Minibinder variants against an SLH domain-containing protein

A proline in a loop of the target, an SLH domain-containing protein, was the landmark of this site. A pair of glutamates lay just before it, and a pair of lysines lay in another part of the site. The starting design, a 63-residue minibinder, met this surface with its first and second helices. Every structure and outcome described here reflects how a structure prediction model saw the interface, and none was measured in a laboratory.

Target sequence: MANKYGEAALMAVRMELYGKAYTPLERWQQSVAKLYPTTPAGQKKGPPRNAFLGLCEAGLVKGIPAGQYSPSNVHKGYAVAAVALLKAGTHRTIPQLWAEVTSDSEEEIPYGAQMDVVLALWKNGLIV

Starting binder: GLSYDDAYELGIALRRAARELAPRFPLRLPRSDEDFHDVVEVLIDAASSLEDFERRFVAWLRA

Here is the predicted structure of the unmutated complex.
């Protein structure tokens, strides 16, 4: 993986909580702090965070209940749509998935590692 | 404070507007999705507010 956001998602799902009740957003934040320790922009990057949280909110991540884990953001839906494509077996690569899930947008949405998150979880058996 | 998500959405809108105006005005456009994120991330770190981010990105586009 060229970036660390897939790894961040895996770390967030697999995180040892030591009896603490961390939210998915808090787990994401701790994971990117470890993976981008000297890079505040890398820690703050919204698109991969919102992909992770969108999957969690939809109940698609093993061990994380559906819910609302951050304020509403319309860009959370790209990750959920990509899971549907993966389950259908019609799309496999980042370019294929990203092109399809953004196909209805009039705005050209800049790719920001959203499918890196989806594929890391998918390939590691963490999507339900 | 400055929300990354709000700045990101505004940045997308400003890039769209700049693309529509570029045939008529001397504007700089991000060259790729990576360039867009790199520019926006720098400006978010520098900005004190969403309004300040907007001013900085408009200035970048007009450079």
């Amino acid at each position: 993986m060229a970036n660390k956001y897939g790894e961040a998602a895996l770390m967030a799902v697999r995180m040892e909580l030591y009896g603490k009740a961390y939210t998915p957003l808090e787990r994401w934040q701790q994971s990117v702090a470890k993976l981008y320790p000297t890079t505040p922009a890398g820690q703050k990057k919204g698109p991969p965070r919102n992909a992770f949280l969108g999957l969690c909110e939809a109940g698609l991540v093993k061990g994380i209940p559906a819910g609302q884990y951050s304020p509403s953001n319309v860009h959370k839906g790209y990750a959920v749509a990509a899971v549907a494509l993966l389950k259908a077996g019609t799309h496999r690569t980042i370019p294929q998935l990203w092109a399809e899930v953004t196909s209805d947008s009039e705005e050209e949405i800049p790719y920001g590692a959203q499918m890196d998150v989806v594929l890391a979880l998918w390939k590691n058996g963490l999507i339900v | 404070g400055l929300s990354y998500d709000d700045a990101y959405e505004l940045g997308i809108a400003l890039r769209r507007a700049a693309r529509e105006l570029a045939p008529r005005f001397p504007l700089r456009l991000p060259r790729s999705d990576e360039d867009f994120h790199d520019v926006v991330e720098v400006l978010i770190d520098a900005a004190s507010s969403l309004e300040d981010f907007e001013r900085r990105f408009v200035a970048w586009l007009r450079a």

Each round made one mutation in the incumbent, the best design up to that point. Residues belong to the binder unless identified as the target's.

1. Glutamine in place of His37 left predicted affinity about level, and the mutation was not kept. On helix 2, histidine had rested against target Lys45, Pro110 and Gly112 and hydrogen-bonded to the backbone of target Tyr111. Glutamine preserved that bond and exchanged the packing for a hydrogen bond to target Lys45, apparently an even trade.

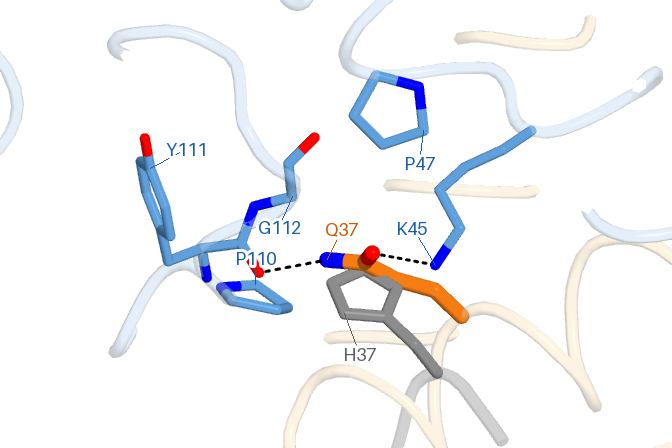
Glutamine (orange) in place of His37 (gray), with target Lys45, Pro110, Tyr111 and Gly112 in blue. The close-ups each come from a single predicted structure, whose polar contacts are dashed; only those that persist from model to model count as bonds in the text.

2. Proline in place of Phe36 made the design far less likely to bind, by the model. The phenylalanine had packed against target Pro110, and the variant could not be placed reliably. Proline removes the aromatic ring and lacks the backbone amide hydrogen that a helix uses, so it may also have distorted helix 2.

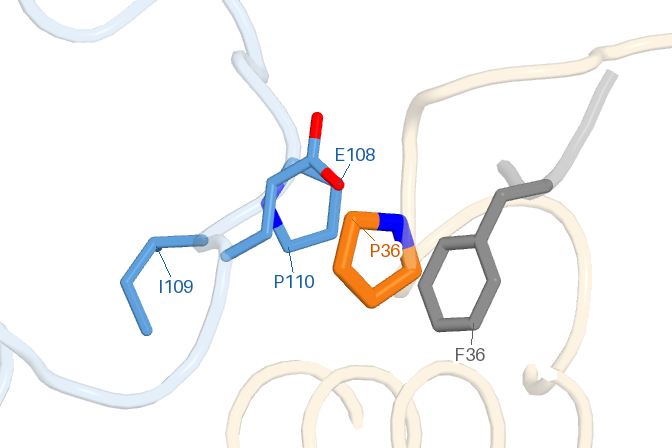
Proline in place of Phe36, overlaid on the incumbent's pose beside target Glu108, Ile109 and Pro110.

3. With lysine in place of Asp33, predicted affinity fell sharply. This helix 2 aspartate sat near the like charge of target Glu108, but it also touched target Pro110 and hydrogen-bonded to the backbone of target Tyr111. No dependable pose emerged, suggesting that the short side chain's fit mattered more than relieving the repulsion.

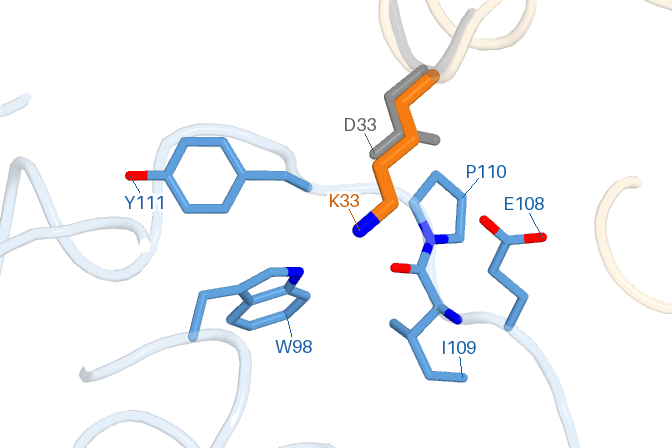
Lysine in place of Asp33, overlaid on the incumbent's pose near target Glu108, Pro110 and Tyr111.

4. Tyrosine in place of Ile12 brought a large fall in predicted affinity. From helix 1, isoleucine had lain against target Glu107 and Pro110. The variant's position was uncertain, perhaps because the larger ring could not fit so close to the loop.

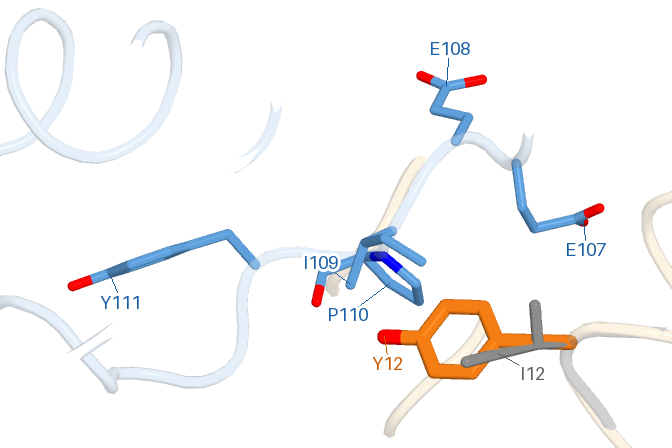
Tyrosine in place of Ile12, overlaid on the incumbent's pose along target Glu107 to Tyr111.

5. Glutamate in place of His37 left the design about as likely to bind, by the model, and histidine stayed. Glutamate gave up the histidine's contacts and leaned on target Pro47 instead. Meanwhile Tyr4 reached target Ser72 and His75, and Asp33 was no longer close to target Glu108, changes that may have offset the loss.

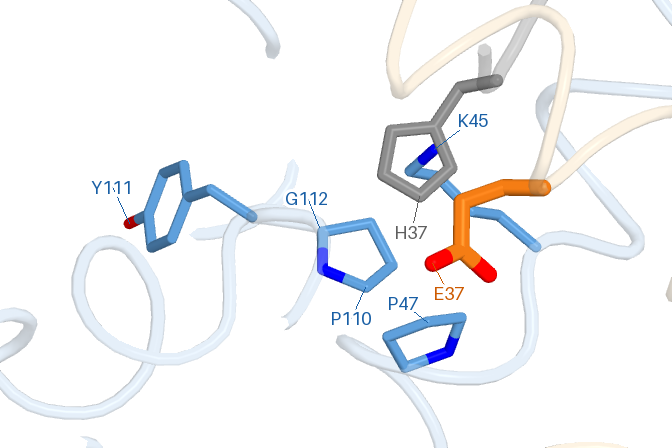
Glutamate in place of His37, with target Lys45, Pro47, Pro110 and Tyr111.

6. Isoleucine in place of Phe36 sent predicted affinity steeply down. Where phenylalanine had met target Pro110, the model now found no trustworthy arrangement. Isoleucine is hydrophobic and fits a helix far better than proline, so this pointed to a need for the ring's size or flat face.

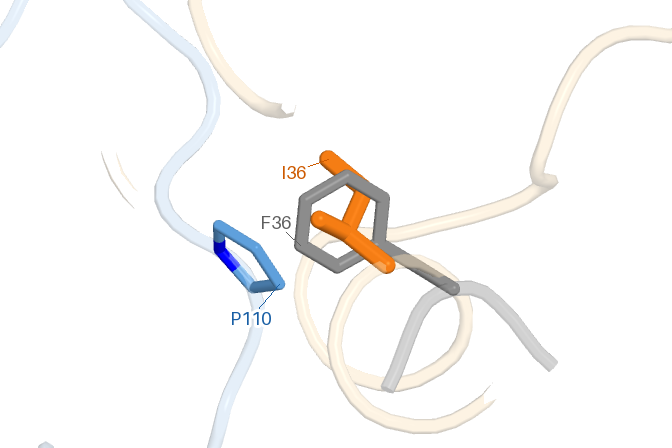
Isoleucine in place of Phe36, overlaid on the incumbent's pose next to target Pro110.

7. With lysine in place of Tyr8, the design was much less likely to bind, by the model. The tyrosine, on helix 1, had packed against target Pro47, and the variant had no settled placement. A flexible, charged chain was probably a poor substitute for a broad ring.

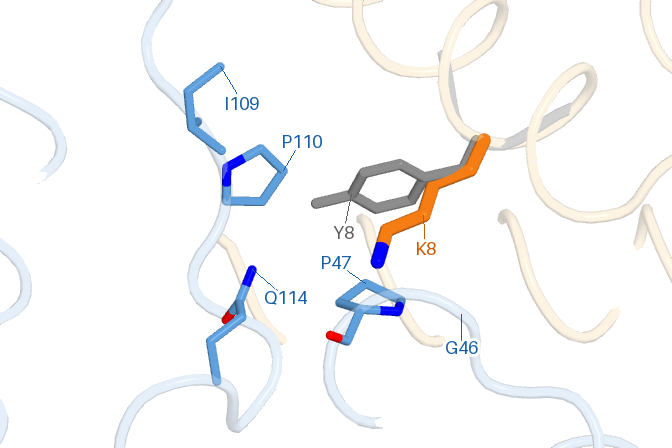
Lysine in place of Tyr8, overlaid on the incumbent's pose near target Pro47, Ile109 and Pro110.

8. Aspartate in place of Glu41 raised predicted affinity, and the variant became the incumbent. The glutamate on helix 2 had only grazed target Lys45, whereas aspartate formed a salt bridge with it, so the shorter chain seemed to position the same charge better. Tyr4 also gained contact with target Pro47, and Asp33 no longer sat near the like charge of target Glu108.

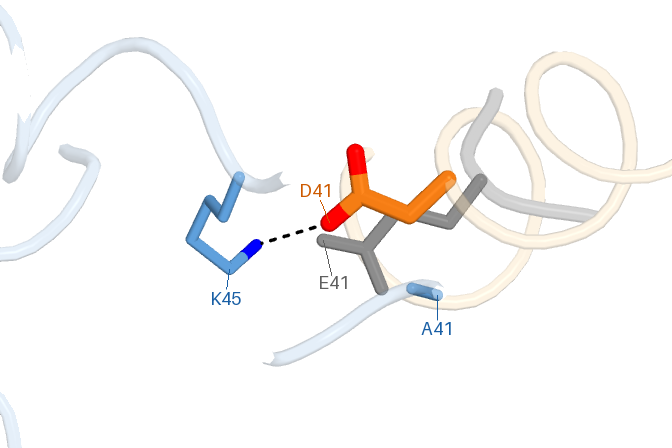
Aspartate in place of Glu41, with target Ala41 and Lys45.

9. Methionine in place of Asp33 lowered predicted affinity greatly. Aspartate had still been touching target Pro110 and bonding to the backbone of target Tyr111, and without it the model was unsure of the pose. Together with the lysine result, this suggested a need for a compact hydrogen-bond acceptor.

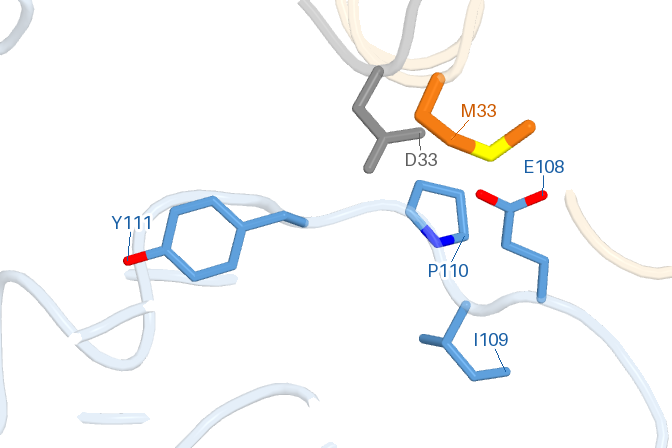
Methionine in place of Asp33, with target Glu108, Pro110 and Tyr111.

10. Tryptophan in place of Asp41 made binding less likely, by the model. The ring spread over target Lys45, Gly46 and Pro47, but the salt bridge disappeared, and Tyr4 lost its contacts with target Lys44, Lys45 and Pro47. New packing here and elsewhere, including Tyr8 against target His75, apparently did not repay those losses.

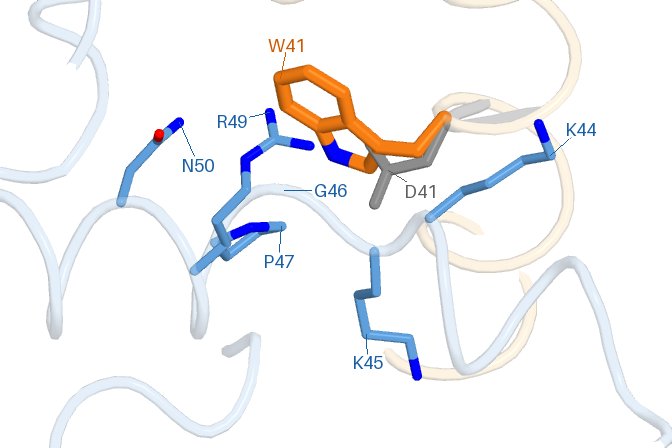
Tryptophan in place of Asp41, with the earlier binder overlaid on the new pose near target Lys45, Gly46 and Pro47.

11. With arginine in place of Tyr8, predicted affinity fell a long way. Tyrosine's packing against target Pro47 gave way to a complex that the model could not resolve with confidence. As with lysine, either the missing aromatic ring or the added positive charge could have been responsible.

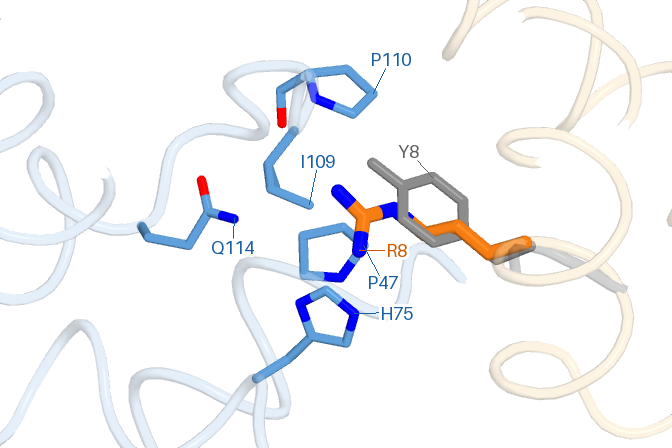
Arginine in place of Tyr8, overlaid on the incumbent's pose near target Pro47, His75 and Pro110.

12. Methionine in place of Ile44 reduced predicted affinity. Neither side chain at this helix 2 position made lasting contact with the target, and the only gain elsewhere was Asp41 touching target Ala41. The contacts did not explain the decline.

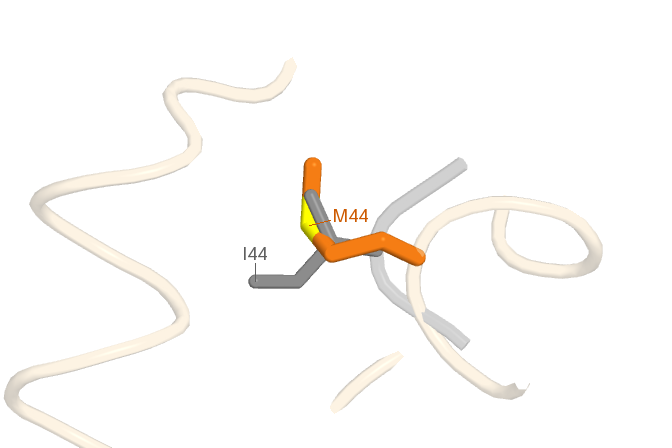
Methionine in place of Ile44, with no target residue near enough to draw.

13. Aspartate in place of Glu34 made the design far more likely to bind, by the model, and was carried forward. Glutamate had made no consistent target contact from helix 2, while the new residue formed a backbone hydrogen bond with target Lys45. On helix 1, Asp5 gained hydrogen bonds to the backbone of target Asn73 and Val74, Tyr8 met target Val74, and Tyr4 left target Lys44, Lys45 and Pro47. The benefit may have owed as much to this wider rearrangement as to the local bond.

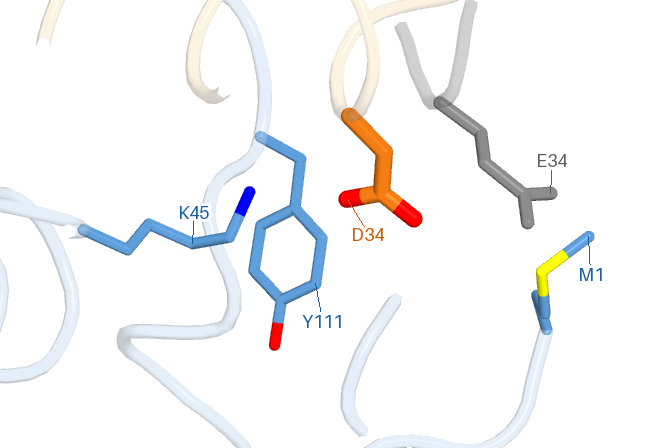
Aspartate in place of Glu34, with target Met1, Lys45 and Tyr111.

14. Glutamate in place of Asp45 caused a steep fall in predicted affinity. The longer side chain on helix 2 kept the salt bridge to target Lys44 but stopped packing against it. Asp5 switched from the backbone of target Asn73 and Val74 to target Arg49 and Asn50, and Tyr8 lost target Val74. The extra length seemed to undo much of the arrangement gained in the previous round.

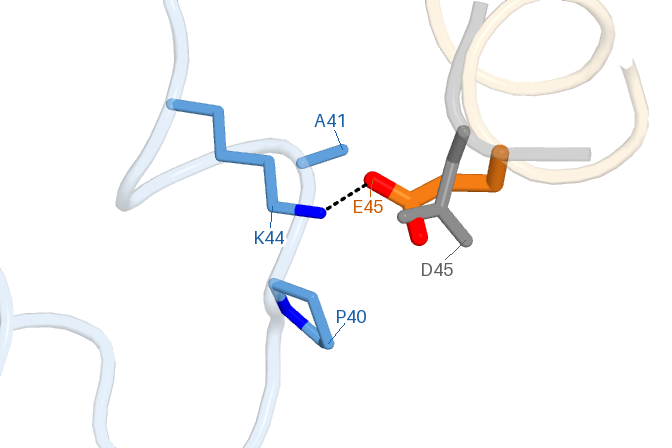
Glutamate in place of Asp45, with the earlier binder overlaid on the new pose beside target Pro40, Ala41 and Lys44.

15. With tryptophan in place of Tyr8, predicted affinity rose, giving a new incumbent. Tyrosine by then lay against target Val74 and His75, and tryptophan held both while extending to target Ile109 and Pro110. The larger ring plausibly helped by spanning these separate stretches of the target. Tyr4 also met target His75, and His37 gained hydrogen bonds to the backbone of target Pro110 and Tyr111, although some packing against target Ala41 and Lys44 was lost.

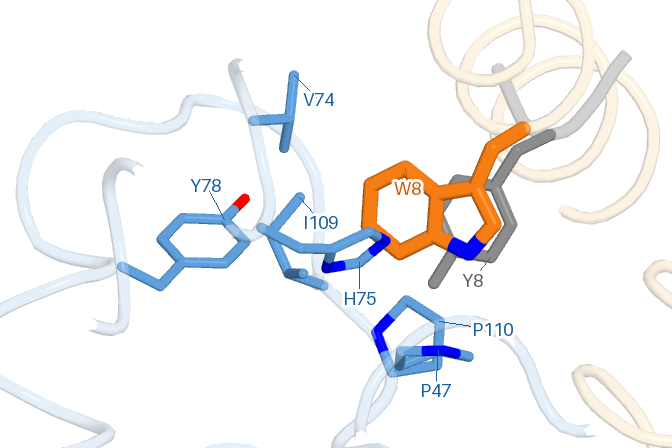
Tryptophan in place of Tyr8, with target Val74, His75, Ile109 and Pro110.

16. Glutamate in place of Val42 made binding more likely, by the model, and was kept. Valine had no stable partner on the target, whereas glutamate reached from helix 2 to form a salt bridge with target Lys44. That charge pairing presumably outweighed the loss of packing between His37 and target Lys45.

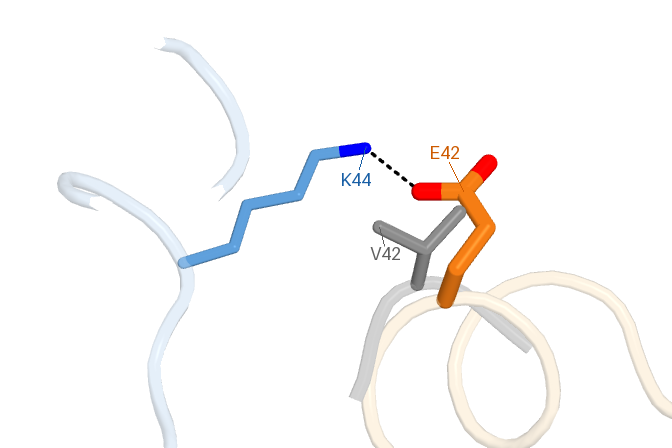
Glutamate in place of Val42, with target Lys44.

17. Asparagine in place of Tyr4 cut predicted affinity severely. Near the start of helix 1, tyrosine had rested on target Gly46 and His75, and the variant yielded no convincing pose. The small polar amide probably could not cover the same surface.

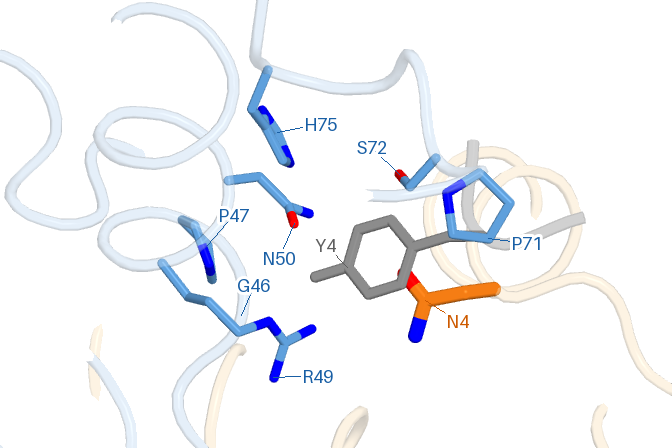
Asparagine in place of Tyr4, overlaid on the incumbent's pose near target Gly46, Pro47 and His75.

The best design overall came from round 16 and was far more likely to bind than the start, by the model, with a confidently predicted interface. It carried tryptophan in place of Tyr8, aspartate in place of both Glu34 and Glu41, and glutamate in place of Val42.

Final binder: GLSYDDAWELGIALRRAARELAPRFPLRLPRSDDDFHDVVDELIDAASSLEDFERRFVAWLRA

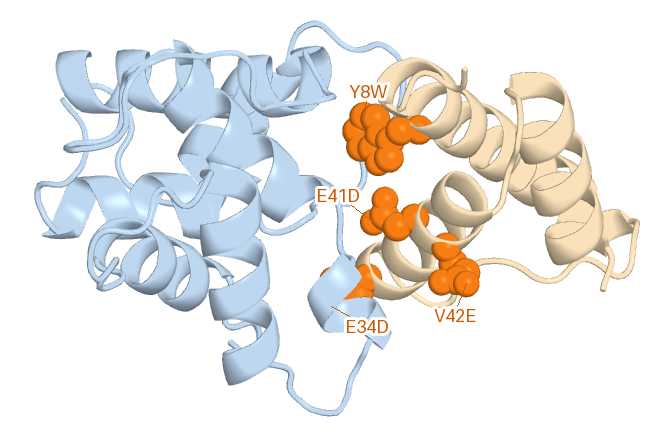
The whole final complex, with the target pale blue, the binder pale orange and the side chains that differ from the start as orange spheres.

The predictions favored closely fitted hydrophobic side chains around target Pro110: phenylalanine at binder position 36, isoleucine at 12 and a large aromatic at 8, where tryptophan also reached target Val74 and His75. They favored a ring at position 4 as well, against target Gly46 and His75. Asp33 and His37 hydrogen-bonded to the backbone of the proline's loop, though position 37 tolerated glutamine or glutamate in the starting design. Asp5 bonded to target Ser72 through Val74, and Arg15, Arg16 and Arg19 engaged target Glu107 and Glu108, but these binder positions were never varied.

Toward target Lys44 and Lys45, the predictions favored an acidic face on helix 2, with aspartate at 34, 41 and 45 and glutamate at 42, alongside the untested Asp38. Length mattered as well as charge, since aspartate outranked glutamate wherever the two were compared. The changes to avoid, by the model, were removing the rings at 4, 8 or 36, putting a long side chain at 33 or a bulky aromatic at 12 or 41, and replacing Ile44 with methionine.